Substitutions in a nanobody against a DUF1292 domain-containing protein

A tryptophan stands out in this binding site, set in a strand among other hydrophobic residues, with acidic side chains on nearby strands and loops. It belongs to the target, a DUF1292 domain-containing protein from Negativicutes, and the binder is a nanobody of 125 residues. All structures and effects on binding described here are computed, and none has been tested by experiment.

Target sequence: MKVRYIGPNQGVDAFTSNKIYAVVGVKVPWIKIIDDSGEDYVYLINEPRLLDSEVSGKFEIVEDDENGTLKKAFDEAKKWANPN

Starting nanobody: QVQLQESGGGLVQAGGSLRLSCAASGRTFGIKLMGWFRQAPGKEREFVATIIWSSGSTYYTDSVKGRFTISRDNAKNTVYLQMNSLKPDDTAVYYCAASLLMRWRIGGPSPNTYWGQGTQVTVSS

Residues are numbered sequentially along each chain, not by an antibody scheme. The tryptophan is the target's Trp30, and at the start the binder's Phe47, Thr50 and Trp104 lie against it. Each trial alters the best design so far and is compared with it.

Trial 1. Does Ser110 to Leu, in CDR3, render the binder less effective at binding the target?

Prediction: Yes, less effective. The serine only grazes the target's Tyr41, and the leucine finds no lasting contact at all. The binder's Arg105 also loses its hydrogen bond to the backbone of the target's Asp40, so the bulkier side chain may unsettle this stretch of the loop. The starting design stays.

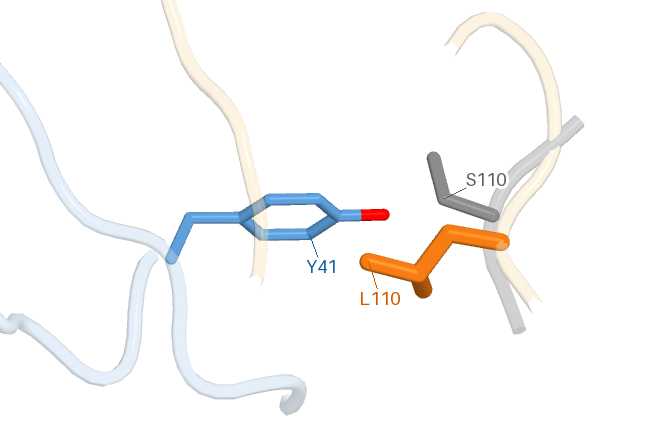
Ser110 to Leu beside the target's Tyr41, with the old side chain gray, the new one orange and target residues blue. The close-ups each come from a single predicted structure, whose polar contacts are dashed; the discussion ignores those that don't recur across predictions.

Trial 2. With Leu33 to Arg in CDR1 and Ser54 to Gly in CDR2, does the variant retain less affinity than the best design so far?

Prediction: Yes, far less, and the variant cannot be placed reliably on the target. Leu33 sits at the edge of the target's Trp30, while Ser54 hydrogen bonds to the target's Asp52. Arginine brings charge toward a hydrophobic patch and glycine removes the bonding hydroxyl, so either could be responsible. Both are dropped.

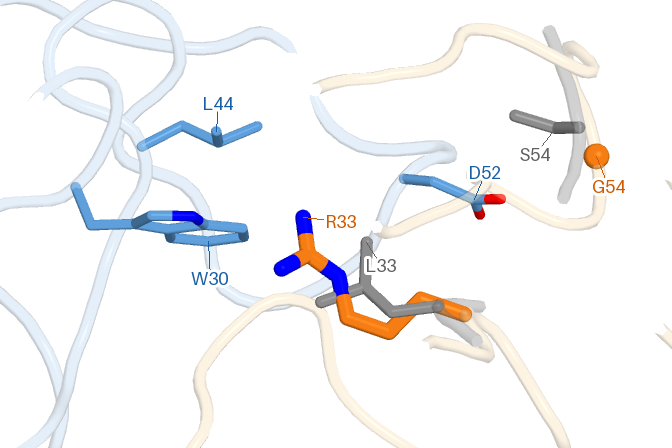
Leu33 to Arg and Ser54 to Gly, with the target's Trp30, Leu44 and Asp52.

Trial 3. Tighter or looser binding after Arg103 to Asp, in CDR3?

Prediction: Much looser, with no dependable bound arrangement. The arginine forms salt bridges with the target's Asp13 and Asp35, lies against its Tyr41, Tyr43 and Leu50, and hydrogen bonds to Tyr43. That setting suits a long side chain with a positive tip. Aspartate is short and would probably be repelled by the acids, so Arg103 remains.

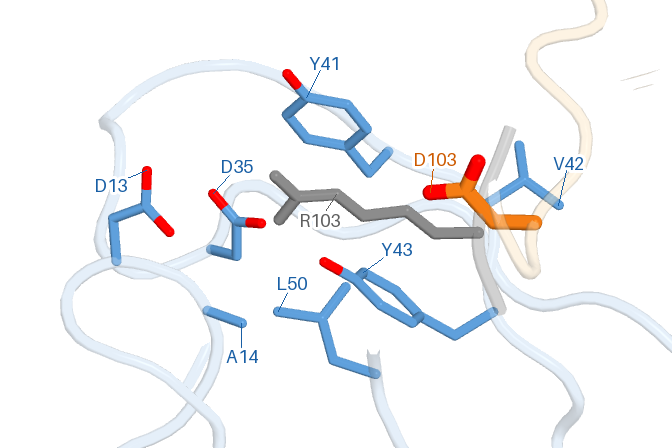
Arg103 to Asp among the target's Asp13, Asp35, Tyr41, Tyr43 and Leu50.

Trial 4. Does Lys32 to Ala, in CDR1, make the nanobody a less effective binder?

Prediction: No, more effective. The lysine has a salt bridge with the target's Asp52, which alanine gives up while still resting against that residue. Elsewhere, the binder's Ser54 gains a backbone hydrogen bond with Asp52, and its Arg103 gains one to the backbone of the target's Asp13. A small side chain may let the loops settle better, and a salt bridge can be worth little once the cost of shedding water is paid. Ala32 is carried forward.

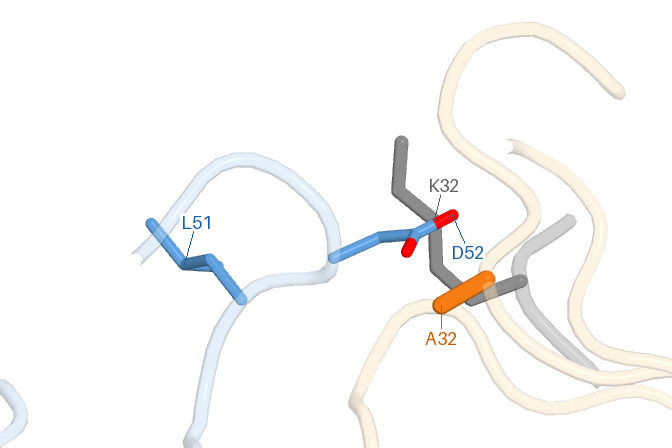
Ala in place of Lys32, next to the target's Leu51 and Asp52.

Trial 5. Does the variant with Ile52 to Phe and Tyr59 to Trp, both in CDR2, hold less affinity for the target?

Prediction: Yes, much less, and its position on the target becomes uncertain. The binder's Ile52 touches the target's Leu44. Tyr59 fits against the target's Pro29, Leu44 and Trp80 and hydrogen bonds to its Glu47. Enlarging both side chains may crowd the space around Leu44, and tryptophan lacks the tyrosine hydroxyl. Neither substitution is kept.

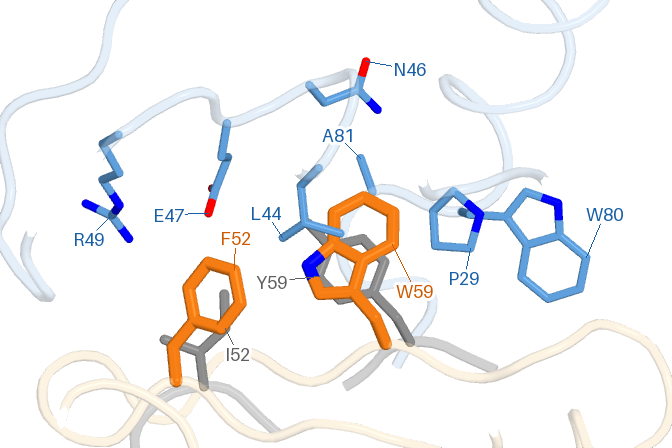
Ile52 to Phe and Tyr59 to Trp, with the target's Pro29, Leu44, Glu47 and Trp80.

Trial 6. Is binding tighter or looser after Ile31 to Glu, in CDR1?

Prediction: Far looser, and no trustworthy complex emerges. The isoleucine only brushes the target's Asp52, so lost contact hardly explains so large an effect. Repulsion between the new glutamate and that aspartate is plausible, as is a change in loop shape. Ile31 stays.

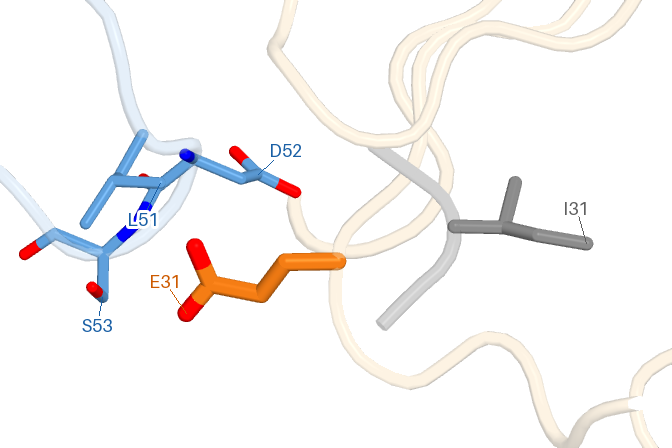
Ile31 to Glu laid onto the earlier design's pose, near the target's Leu51, Asp52 and Ser53.

Trial 7. Do Ser57 to Arg in CDR2 and Trp104 to Phe in CDR3 render the binder less effective?

Prediction: No, more effective. Where the serine has no persistent contact, arginine reaches a salt bridge with the target's Glu47 and a hydrogen bond to the backbone of its Trp80. Phe104 still meets the target's Trp30 and keeps the backbone hydrogen bond with its Val42, though it loses the packing against that valine. The new charge pair is an appealing explanation, but this trial cannot divide the credit. Both substitutions go forward.

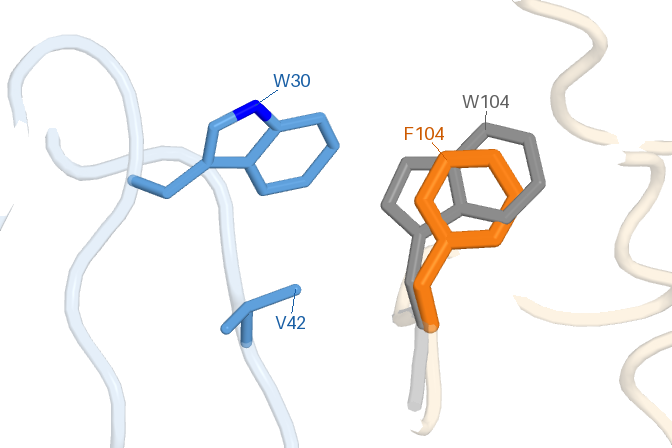
Trp104 to Phe beside the target's Trp30 and Val42.

Trial 8. Does the Leu101 to Asn variant, altered in CDR3, retain less affinity than the best design so far?

Prediction: No, it retains about the same. Asparagine leans on the target's Leu50 as the leucine does. The binder's Phe104 picks up contact with the target's Val42, while Ala32 loses touch with the target's Asp52. Position 101 apparently does not need a hydrophobic side chain, but without a gain the leucine stays.

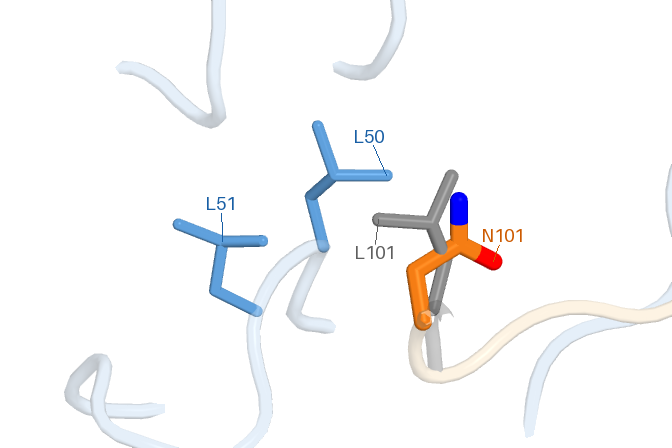
Leu101 to Asn, with the target's Leu50 and Leu51.

Trial 9. Tighter or looser binding after Ile52 to Phe in CDR2 and Phe104 to Ile in CDR3?

Prediction: Looser. Both positions keep their partners, Phe52 against the target's Leu44 and Ile104 against its Trp30, still backbone-bonded to Val42. The binder's Met102 gains contact with the target's Leu51, but the target's Asp52 loses its contact with Ala32 and its backbone hydrogen bond with Ser54. Phe52 may nudge CDR2, or isoleucine may match Trp30 less well than a ring does. Both are set aside. The complex does hold together with Phe52 here, which hints that Trp59 contributed to the outcome of trial 5.

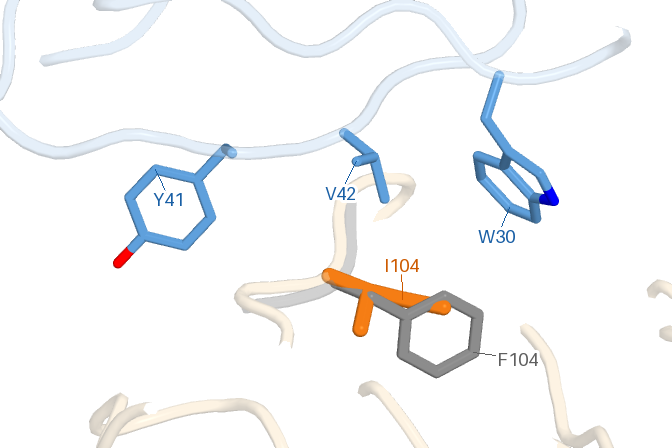
Phe104 to Ile near the target's Trp30, Tyr41 and Val42.

Trial 10. Is the binder less effective with Phe104 to Tyr and Thr113 to Gln, both in CDR3?

Prediction: No, more effective. Tyrosine keeps the contact with the target's Trp30 and the backbone bond with its Val42, and neither residue at position 113 engages the target steadily. The contacts therefore do not explain the gain, and it cannot be assigned to either substitution. Both join the best design so far.

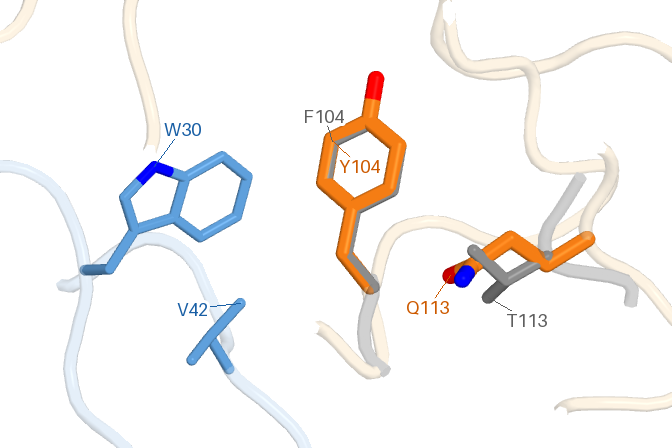
Phe104 to Tyr and Thr113 to Gln, with the target's Trp30 and Val42.

Trial 11. With Tyr59 to Phe in CDR2 and Ser110 to Pro in CDR3, does the variant retain less affinity?

Prediction: Yes, far less, and its binding mode is left unresolved. Each substitution removes a hydroxyl. Tyr59 hydrogen bonds to the target's Glu47, and in the best design so far Ser110 both touches and hydrogen bonds to the target's Tyr41. Proline also restricts the backbone. Any of these changes could matter, and both original residues stay.

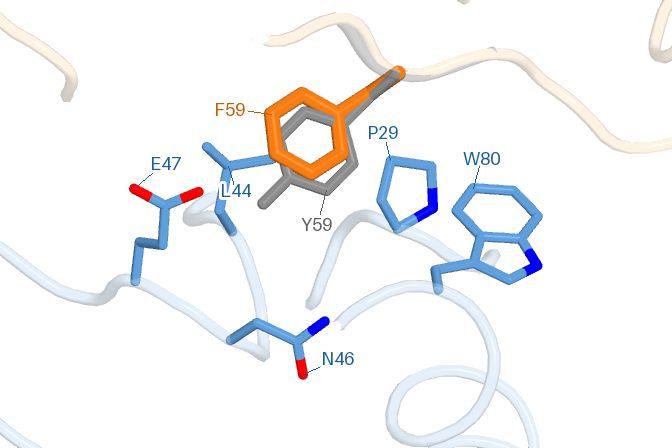
Tyr59 to Phe laid onto the earlier design's pose, with the target's Pro29, Leu44, Glu47 and Trp80.

Trial 12. Does binding tighten or loosen after Ala32 to His in CDR1 and Ile106 to Met in CDR3?

Prediction: It loosens. Histidine does more than alanine, touching the target's Leu51 as well as Asp52 and hydrogen bonding to the side chain and backbone of the latter. The binder's Met102 also reaches Leu51. However, Met106 only skims the target's Val42, where isoleucine sits firmly. That lost packing may outweigh the additions, or bulk at position 32 may itself be costly, as trial 4 suggests. Neither is adopted.

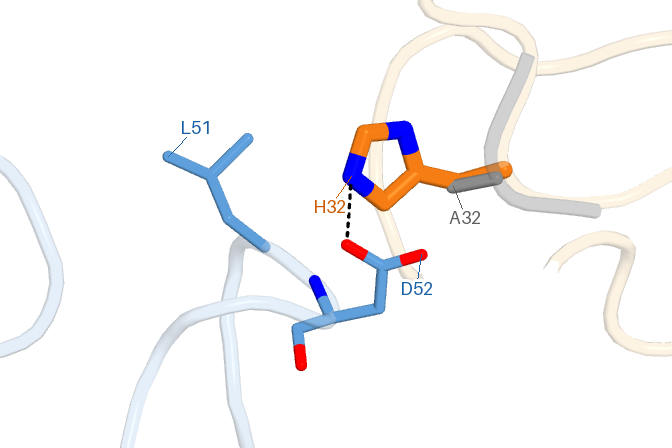
Ala32 to His beside the target's Leu51 and Asp52.

Trial 13. Do Ala32 to Lys in CDR1 and Arg57 to Ser in CDR2 leave the binder less effective?

Prediction: Yes, less effective. These returns to the starting residues trade salt bridges: Lys32 pairs again with the target's Asp52, while Ser57 cannot reach the target's Glu47. The binder's Met102 adds contact with the target's Leu51. The result agrees with trials 4 and 7, but since lysine already fares worse than alanine on its own, it does not establish the value of Arg57. Ala32 and Arg57 remain.

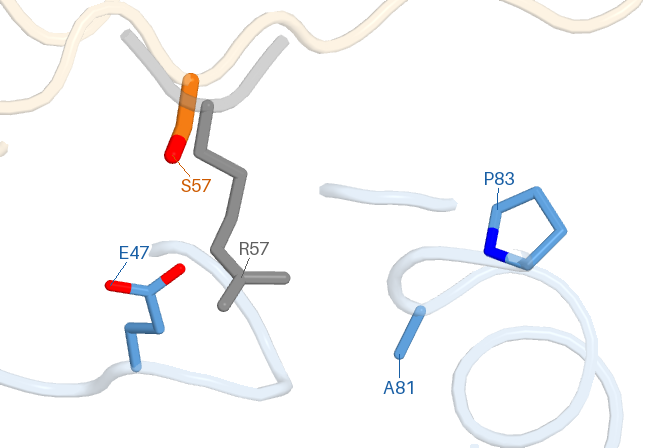
Arg57 to Ser, with the target's Glu47, Ala81 and Pro83.

Trial 14. Does the CDR3 variant with Arg103 to Trp and Arg105 to Ser keep less affinity for the target?

Prediction: Yes, much less, with no convincing fit to the target. Arg103 pairs with the target's Asp13 and Asp35, while Arg105 pairs with its Glu39 and Asp40 and lies along Tyr41. Neither replacement is charged, so these acids would probably be left without partners. Both arginines stay.

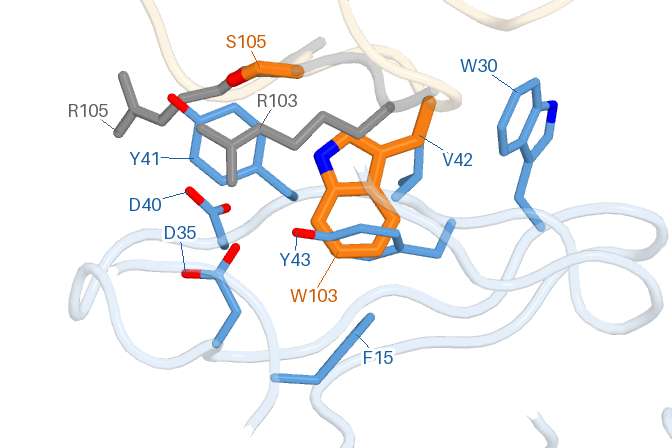
Arg103 to Trp and Arg105 to Ser laid onto the earlier design's pose, with the target's Asp35, Asp40, Tyr41 and Tyr43.

Trial 15. Tighter or looser binding after Arg105 to Lys, in CDR3?

Prediction: Neither, really. Lysine preserves the salt bridges with the target's Glu39 and Asp40 and the contact with its Tyr41, adding a hydrogen bond to the Asp40 backbone. Either long, positive side chain seems to serve, and Arg105 is retained.

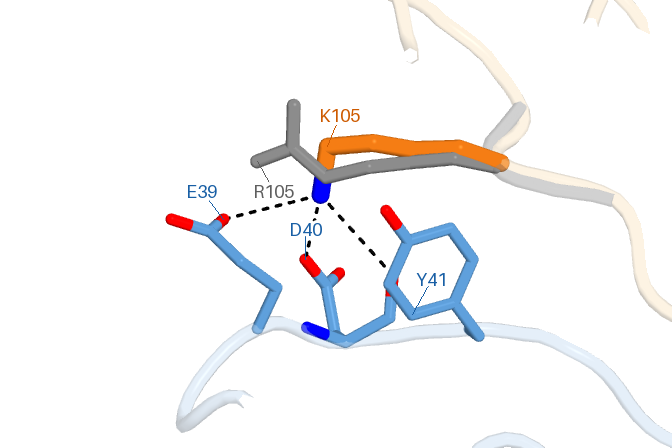
Arg105 to Lys with the target's Glu39, Asp40 and Tyr41.

Trial 16. Do Arg103 to Leu and Pro111 to Ala, both in CDR3, render the binder less effective?

Prediction: Yes, far less effective, and where it would sit is unclear. Leucine might supply some hydrophobic contact, but it cannot pair with the target's Asp13 and Asp35. Pro111 only just reaches the target's Tyr41, though it may help shape the loop. Losing the arginine is the likelier cause, given trial 3. Neither substitution is kept.

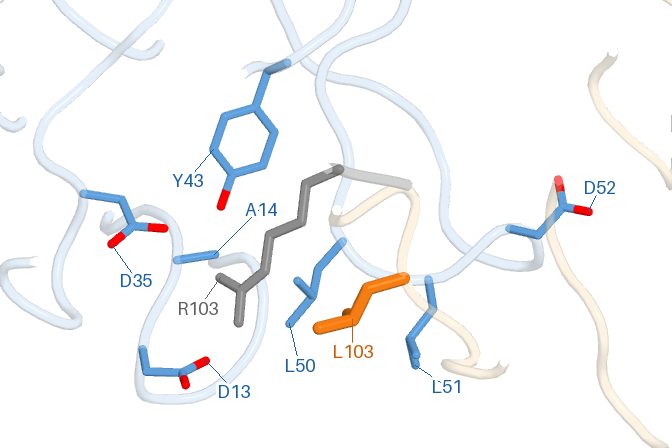
Arg103 to Leu laid onto the earlier design's pose, with the target's Asp13, Asp35, Tyr43 and Leu50.

The best design overall is that of trial 10, carrying Lys32 to Ala, Ser57 to Arg, Trp104 to Tyr and Thr113 to Gln. It is predicted to bind far better than the start, and its interface is modeled with confidence.

Final nanobody: QVQLQESGGGLVQAGGSLRLSCAASGRTFGIALMGWFRQAPGKEREFVATIIWSSGRTYYTDSVKGRFTISRDNAKNTVYLQMNSLKPDDTAVYYCAASLLMRYRIGGPSPNQYWGQGTQVTVSS

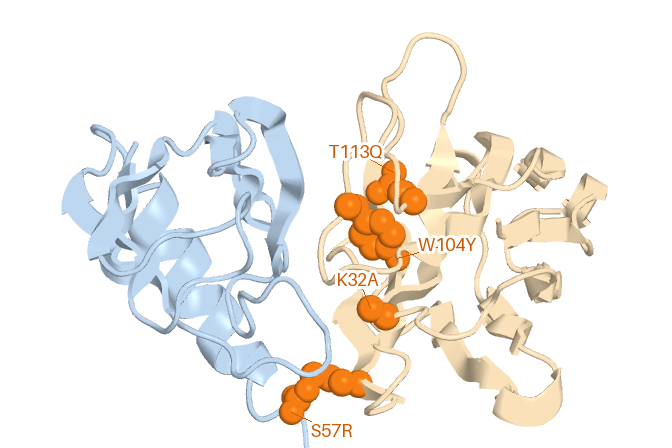
The whole final complex, with the target pale blue, the binder pale orange and the side chains that differ from the start as orange spheres.

Against this target, the predictions favor positive charge facing the acidic residues. The clearest case is the binder's Arg103, reaching the target's Asp13 and Asp35, since every variant lacking it fares far worse. Position 105 takes arginine or lysine opposite the target's Glu39 and Asp40. Arg57 pairs with the target's Glu47, although its benefit is never isolated.

The favored design also covers the target's Trp30 with Phe47, Thr50 and an aromatic residue at position 104. Backbone hydrogen bonds from positions 102 and 104 fasten CDR3 to the target's Leu50 and Val42, while Ile52 and Ile106 meet the target's Leu44 and Val42. The binder's Tyr59, Ser54 and Ser110 offer hydroxyls toward the target's Glu47, Asp52 and Tyr41 respectively and appear worth keeping, though evidence on most of these residues comes from paired substitutions. Position 101 tolerates asparagine.

The predictions disfavor acidic side chains at binder positions 31 and 103, leucine at 110 and, less certainly, larger rings at 52 and 59. At position 32 they prefer a small alanine to lysine, even though the lysine offers the target's Asp52 a salt bridge.